The target was a CMP/dCMP-type deaminase domain-containing protein from the Terrabacteria group.

Target sequence: MCGTVGAAIETATGDVFVGVCVDTASSLGFCAEHSAAAAMLTAGQSEIVRMVAVDRHGAVLAPCGRCREFIIQLDEANVDTLVMTDLDSSIALRELLPFR

Starting minibinder sequence: MPESFETEEGRRAIARFLARRLREGGLDVSEEELLEFFGELDEEEAAAMAFMLIMMAAEDSPETFAEKYRRIVRNFRRARRGS

In silico complex, binder last:
Amino acid sequence: MCGTVGAAIETATGDVFVGVCVDTASSLGFCAEHSAAAAMLTAGQSEIVRMVAVDRHGAVLAPCGRCREFIIQLDEANVDTLVMTDLDSSIALRELLPFR
Amino acid sequence: MPESFETEEGRRAIARFLARRLREGGLDVSEEELLEFFGELDEEEAAAMAFMLIMMAAEDSPETFAEKYRRIVRNFRRARRGS
Repeated sequence: MCGTVGAAIETATGDVFVGVCVDTASSLGFCAEHSAAAAMLTAGQSEIVRMVAVDRHGAVLAPCGRCREFIIQLDEANVDTLVMTDLDSSIALRELLPFR
Repeated sequence: MPESFETEEGRRAIARFLARRLREGGLDVSEEELLEFFGELDEEEAAAMAFMLIMMAAEDSPETFAEKYRRIVRNFRRARRGS
């Protein structure tokens, strides 16, 4: 279990869901963002207003391309999801998908 | 705050900051109650949750932050009880 990255997702209702990265010996891993989104989906929500991934020290990590695409496909509003780059800065997910 | 969350002193400093902001928003939550909540999460999840809460405290009014915090904790604990 890789557990070195954590992610948090804030939904349009103001709820927060969290998850850790999953990595197995067979290379069937999930990014922490996928884990957090799975918890959100289980709770019946899909619209994300902000998201962040951090390592165990709290340093912000950029989402991979799979996570960006996955999040947008959950809800059309998620093109506007703010991906946090620091405590007071962010970039909209649409800005991280130059081929869309 | 990212570099300090791993240490006990850093976690306590973050909890103290959040407790102060919650109190400004009308919700009396102690530093120890916040540390207890973080301890209910895996370490990496707690770091991500702390980041999100600090951001909310900085961006939202104290009253809005307090309302979101109360709902976040309630919903997290309700989900645990349902498992």

However plausible, the structures and binding effects described here were computed, not measured.

## Trial 1

Arginine in place of Glu43 and asparagine in place of Met52, both in binder helix 3, were predicted to weaken binding greatly. In the parent, the best design so far, Glu43 paired with target Arg56 and Met52 lay across the target's strands. No reliable pose emerged, perhaps reflecting charge repulsion and lost nonpolar packing.

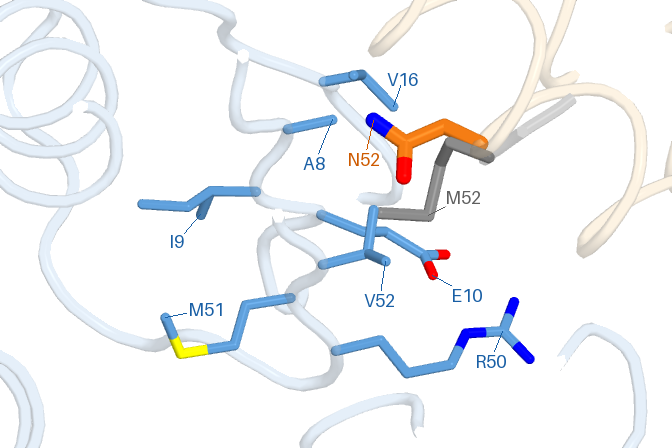
Asparagine (orange) in place of Met52 (gray), overlaid on the parent's pose, with target residues including Ala8, Val16 and Met51 in blue. These views use one predicted model apiece and draw its polar contacts as dashes; a bond that most other predictions lack is treated as absent in the text.

## Trial 2

Valine in place of Phe51 and isoleucine in place of Met52 were computed to be unfavorable. Val51 kept target Met84 and Leu87 but lost Val52, Val54 and Val60, while Ile52 lost target Ile9 and Met51. Both remained hydrophobic, suggesting that reach and shape also mattered.

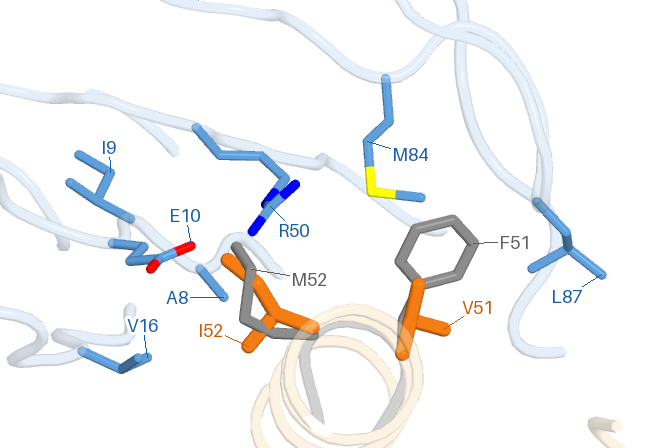
Valine in place of Phe51 and isoleucine in place of Met52, with target Ala8, Val16, Met84 and Leu87.

## Trial 3

With phenylalanine in place of Met52 and methionine in place of Lys68, the design was predicted to bind far worse. Its placement was uncertain. Met68, in helix 4, could not reproduce lysine's salt bridge to target Glu10, and a rigid ring may have fitted poorly where flexible Met52 had lain.

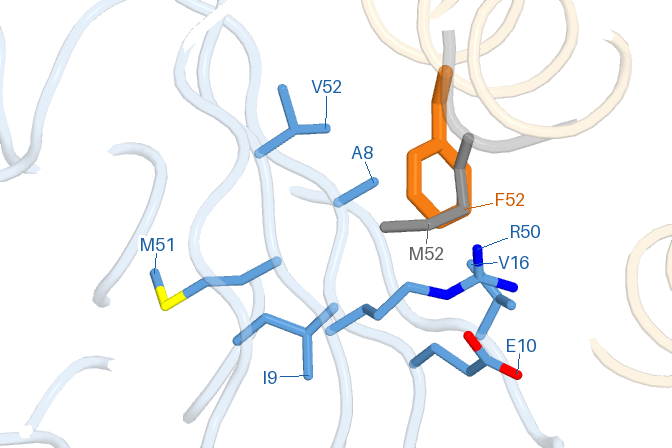
Phenylalanine in place of Met52, with target Ala8, Glu10, Val16 and Arg50.

## Trial 4

Asparagine in place of Glu45 and methionine in place of Arg71 were predicted to weaken binding. Glu45 had rested against target Val18 through Val20, while Arg71 bonded to target Asp15 and the Thr13 backbone. Methionine could supply neither polar bond, but without a dependable pose the cause remained unclear.

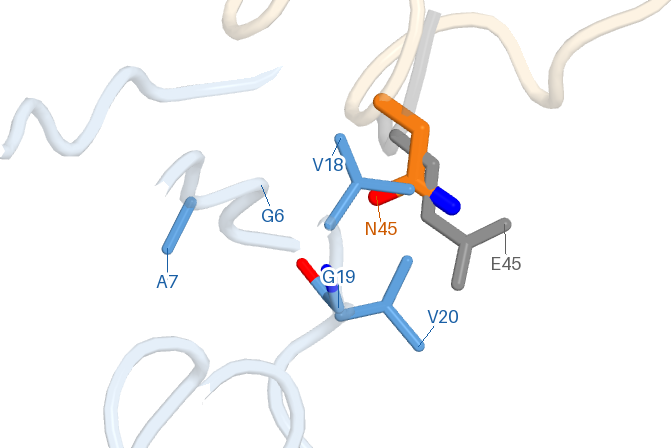
Asparagine in place of Glu45, with target Val18, Gly19 and Val20.

## Trial 5

Isoleucine in place of Met56 and arginine in place of Ala79 were predicted to strengthen binding, and both were carried forward. Ile56 preserved packing against target Glu10. In helix 4, where alanine had made no lasting contact, Arg79 reached the target through a salt bridge to Asp15, a hydrogen bond to the Val16 backbone and packing against Phe17. That reach plausibly helped, although other contacts shifted: binder Asp60 replaced Glu59 in pairing with target Arg50, and binder Arg71 lost its salt bridge.

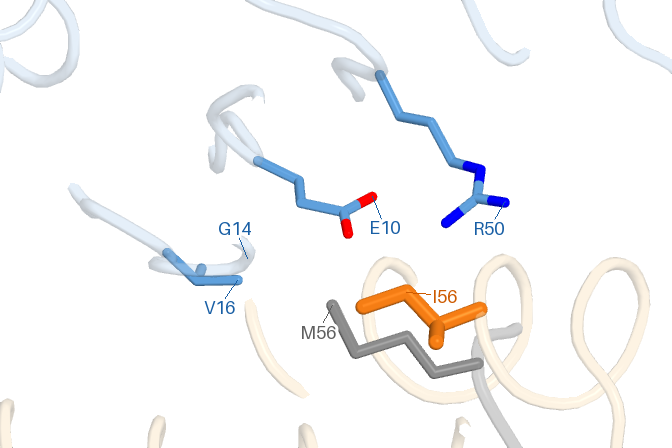
Isoleucine in place of Met56, with target Glu10, Gly14, Val16 and Arg50.

## Trial 6

Histidine in place of Ser4 and serine in place of Asp42, both in binder loops, were computed to be favorable and joined the parent. His4, like the earlier serine, only grazed target His57, and Ser42 newly brushed target Val20. Binder Phe51 gained target Gly58, but these small changes offered little explanation.

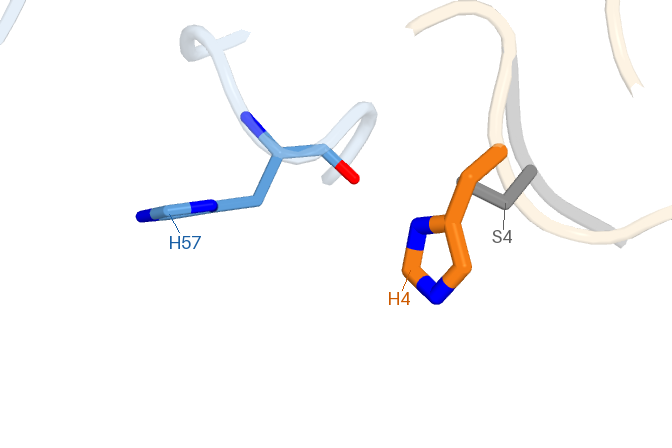
Histidine in place of Ser4, with target His57.

## Trial 7

Arginine in place of Met52 and glutamine in place of Arg71 were predicted to weaken binding sharply. The complex could not be modelled reliably. A charge probably suited Met52's largely nonpolar site poorly, and the shorter glutamine may have missed the target Thr13 backbone.

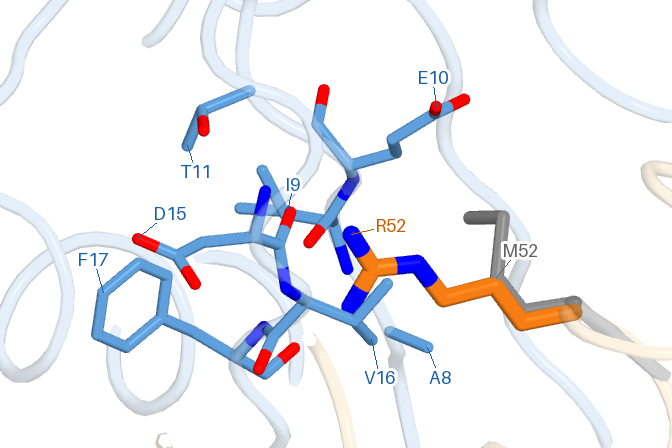
Arginine in place of Met52, overlaid on the parent's pose, with target Ala8, Glu10, Asp15 and Val16.

## Trial 8

Leucine in place of Ile72 and alanine in place of Arg79 were computed to be highly unfavorable. Leu72 still touched target Val16, whereas Ala79 lost the hydrogen bond to that residue's backbone and the packing against target Phe17. This suggested a useful role for arginine, although leucine's different branching could have contributed.

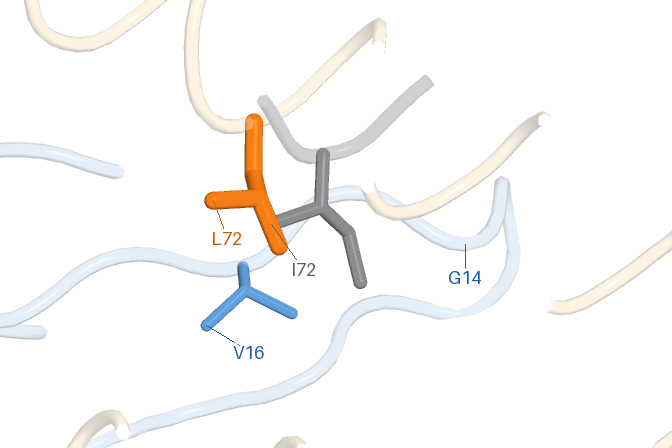
Leucine in place of Ile72, with target Gly14 and Val16.

## Trial 9

A variant with arginine in place of Glu44 and tryptophan in place of Met52 was predicted to bind much worse. No trustworthy pose was found. The bulky indole may have crowded the target's strands, while the charge reversal may have disturbed Glu44's site against target Thr4 and Val5.

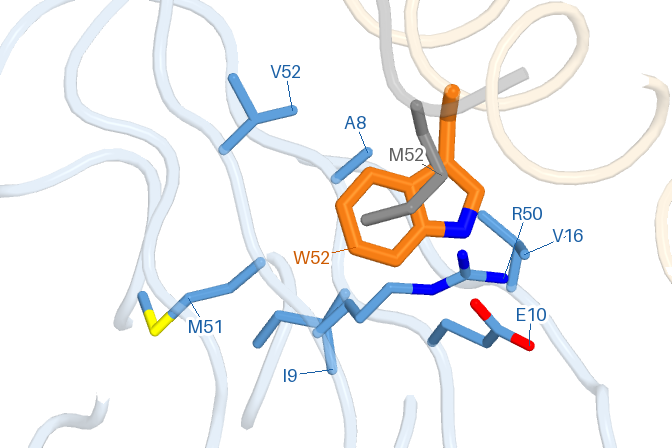
Tryptophan in place of Met52, with target Ala8, Val16, Arg50 and Val52.

## Trial 10

Alanine in place of both Glu6 and Arg71 was computed to be unfavorable. Ala6 retained the loop's contact with target His57, but Ala71 could not bond to the target Thr13 backbone. That loss may have outweighed a regained salt bridge between binder Arg79 and target Asp15.

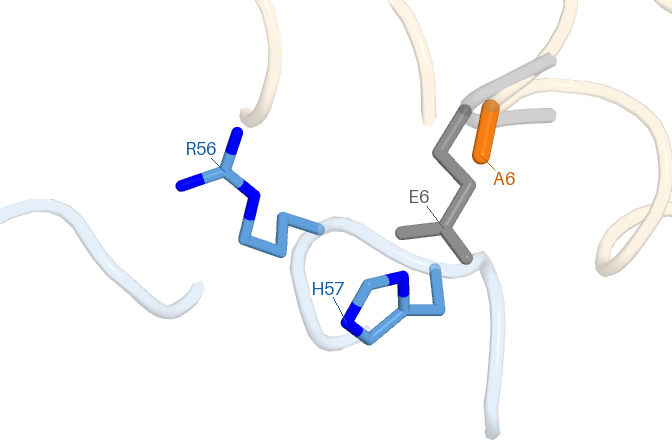
Alanine in place of Glu6, with target Arg56 and His57.

## Trial 11

Glutamine in place of Ala47 and lysine in place of Arg79 were predicted to weaken binding. Gln47 packed against target Val54, which alanine had only skimmed, and bonded to the target Asp55 backbone. Lys79, however, lost target Val16 and Phe17, suggesting that positive charge alone could not replace arginine's flat, hydrogen-bonding guanidinium group.

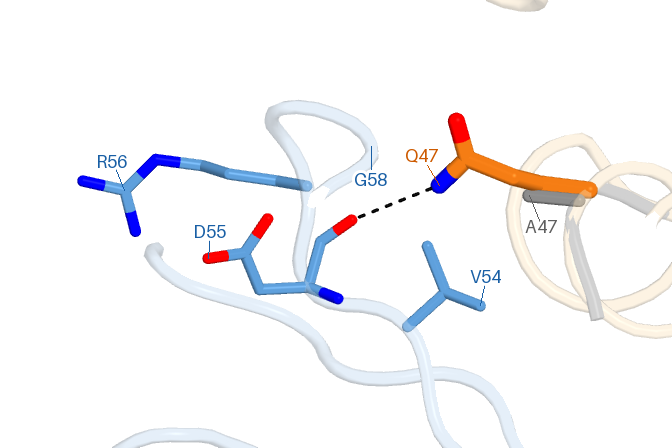
Glutamine in place of Ala47, with target Val54, Asp55, Arg56 and Gly58.

## Trial 12

With tyrosine in place of Phe51 and glutamine in place of Glu59, the design was predicted to bind better and became the parent. Tyr51 kept the ring's packing and added a hydrogen bond to the target Gly58 backbone. Gln59 hydrogen-bonded to target Arg50 and Ser90, where glutamate had merely leaned on Arg50. Either substitution could have helped by adding polar bonds with little change in shape.

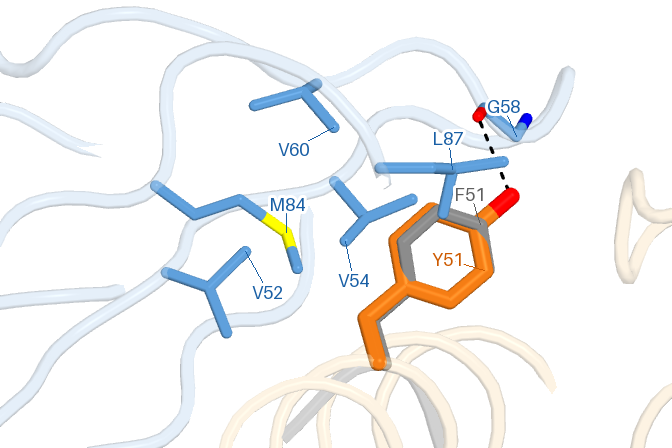
Tyrosine in place of Phe51, with target Val52, Val54, Gly58, Val60, Met84 and Leu87.

## Trial 13

Glutamine in place of Met52 and lysine in place of Arg71 were computed to be strongly unfavorable. The binder shifted, Gln52 retained only target Val16, and Lys71 lost the bond to target Thr13. Glutamine resembles methionine in length, so its polarity was a likely liability.

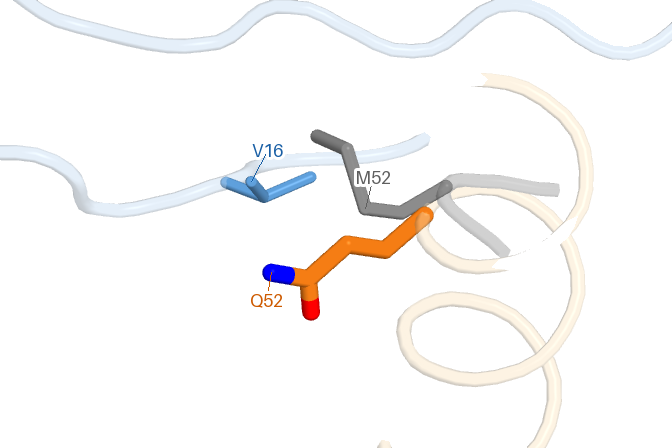
Glutamine in place of Met52, with target Val16 and the parent overlaid on the new pose.

## Trial 14

Serine in place of Met1, at the binder's amino terminus, and arginine in place of Glu32, in helix 2, were predicted to strengthen binding. Both were retained. Neither position consistently touched the target before or after, so contacts did not explain the gain.

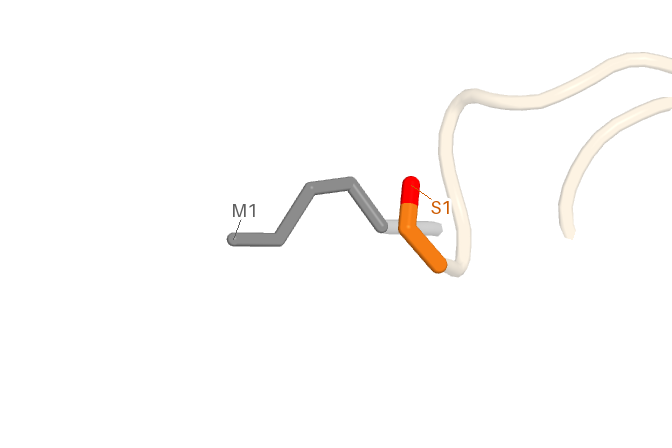
Serine in place of Met1, with no target residue near enough to show.

## Trial 15

Histidine in place of Met49 and tryptophan in place of Ile56 were predicted to weaken binding severely, leaving the pose unresolved. Met49 had covered target Val16 and Val18, and Ile56 had adjoined target Glu10 and Arg50. Added polarity at the first site or bulk at the second may have unseated helix 3.

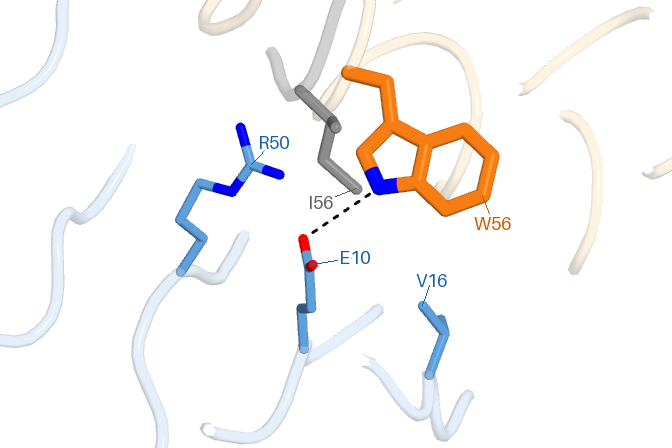
Tryptophan in place of Ile56, with target Glu10, Val16 and Arg50.

## Trial 16

Arginine in place of Glu6 and glutamine in place of Arg79 were computed to be roughly neutral, and the parent stayed. Arg6 kept target His57 and added packing and a backbone hydrogen bond at target Arg56. Gln79 lost the bond to target Val16 and scarcely reached Phe17. Gain and loss may have cancelled.

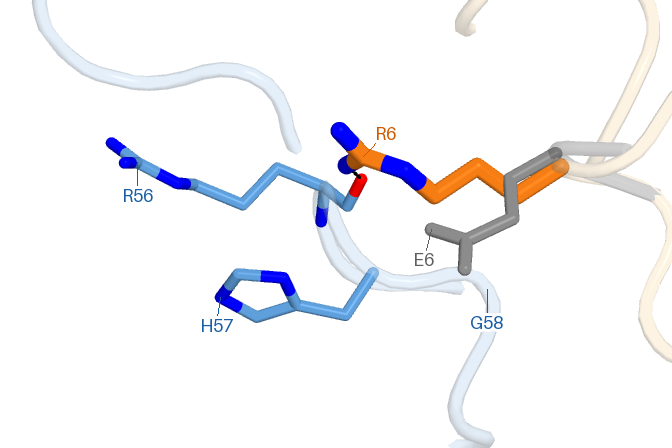
Arginine in place of Glu6, with target Arg56, His57 and Gly58.

## Trial 17

With aspartate in place of Ser42 and proline in place of Met52, the design was predicted to bind far worse. It had no convincing pose. Asp42 reversed an earlier substitution near target Val20, while proline, lacking methionine's reach and a backbone amide hydrogen, probably disrupted both packing and helix 3.

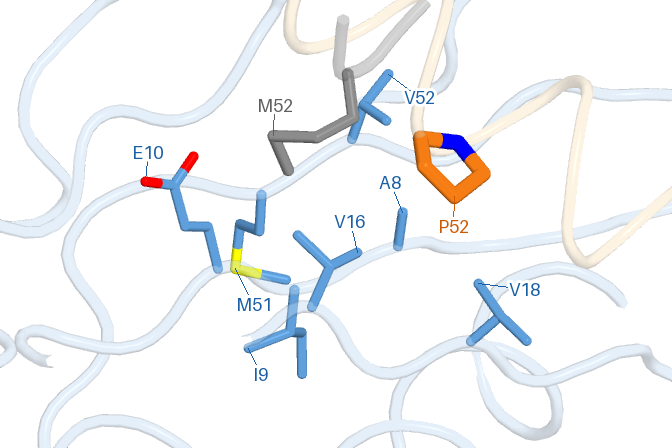
Proline in place of Met52, with target Ala8, Val16, Val18 and Val52.

## Trial 18

Isoleucine in place of Ala48 and asparagine in place of Tyr51 were computed to be very unfavorable, with no well-defined pose. Ala48 had sat against target Gly6, Ala7 and Ala8, probably leaving little room for branching. Small, polar asparagine was also unlikely to replace tyrosine's broad hydrophobic contact.

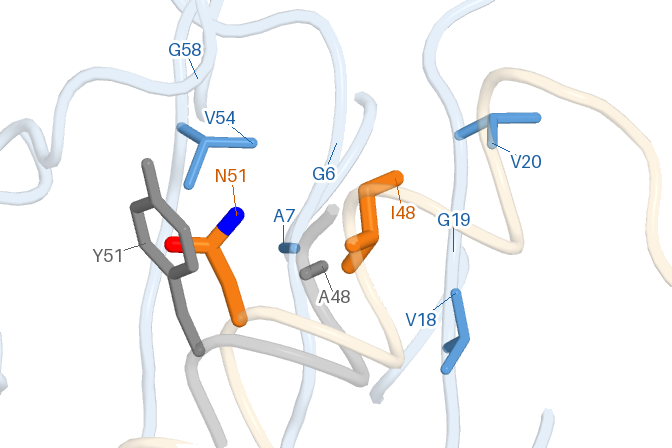
Isoleucine in place of Ala48 and asparagine in place of Tyr51, with target Gly6, Ala7, Val54 and Gly58.

## Trial 19

Tryptophan in place of Ile54 and threonine in place of Gln59 left predicted binding about unchanged and were not adopted. Trp54 turned a glancing contact with target Leu87 into packing and a backbone hydrogen bond. Thr59 kept target Arg50 but lost Ser90, and some packing disappeared elsewhere, possibly offsetting the gain.

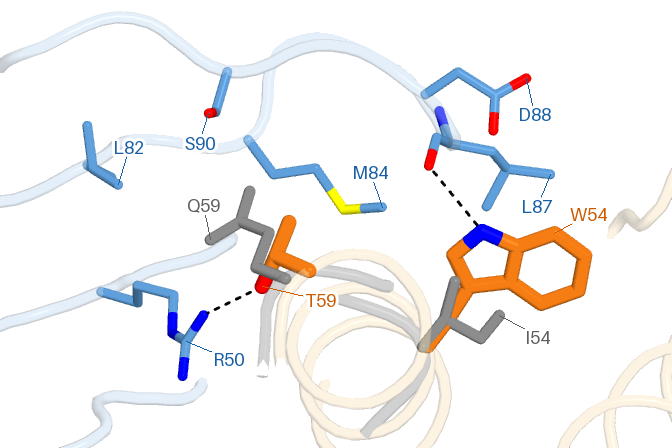
Tryptophan in place of Ile54 and threonine in place of Gln59, with target Arg50, Leu87 and Ser90.

## The resulting design

The best design combined the substitutions of trials 5, 6, 12 and 14. It was predicted to bind far better than the starting design, with a confidently modelled interface.

Final sequence: SPEHFETEEGRRAIARFLARRLREGGLDVSERELLEFFGELSEEEAAAMAYMLIMIAAQDSPETFAEKYRRIVRNFRRRRRGS

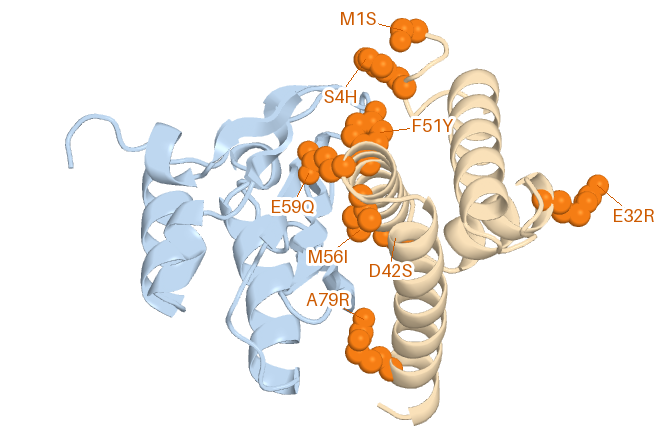
The final complex, with the target pale blue, the binder pale orange and substituted side chains as orange spheres.

Because substitutions came in pairs, individual preferences remained inferences. The predictions favored a largely nonpolar face on binder helix 3: small Ala48 against target Gly6 through Ala8, Met49 over target Val16 and Val18, and long, flexible Met52 across the strands. Binder position 51 suited an aromatic ring, with tyrosine also bonding to the target backbone.

Around this core, they favored polar side chains with sufficient reach: binder Gln59 and Asp60 for target Arg50, Lys68 for target Glu10, and Arg79 for target Val16 and Phe17. They also supported keeping binder Arg71, since every variant replacing it fared worse. They argued against added bulk at binder position 48, tryptophan at 56, a small side chain at 51 and, most consistently, polar, charged, branched, aromatic or helix-breaking replacements for Met52.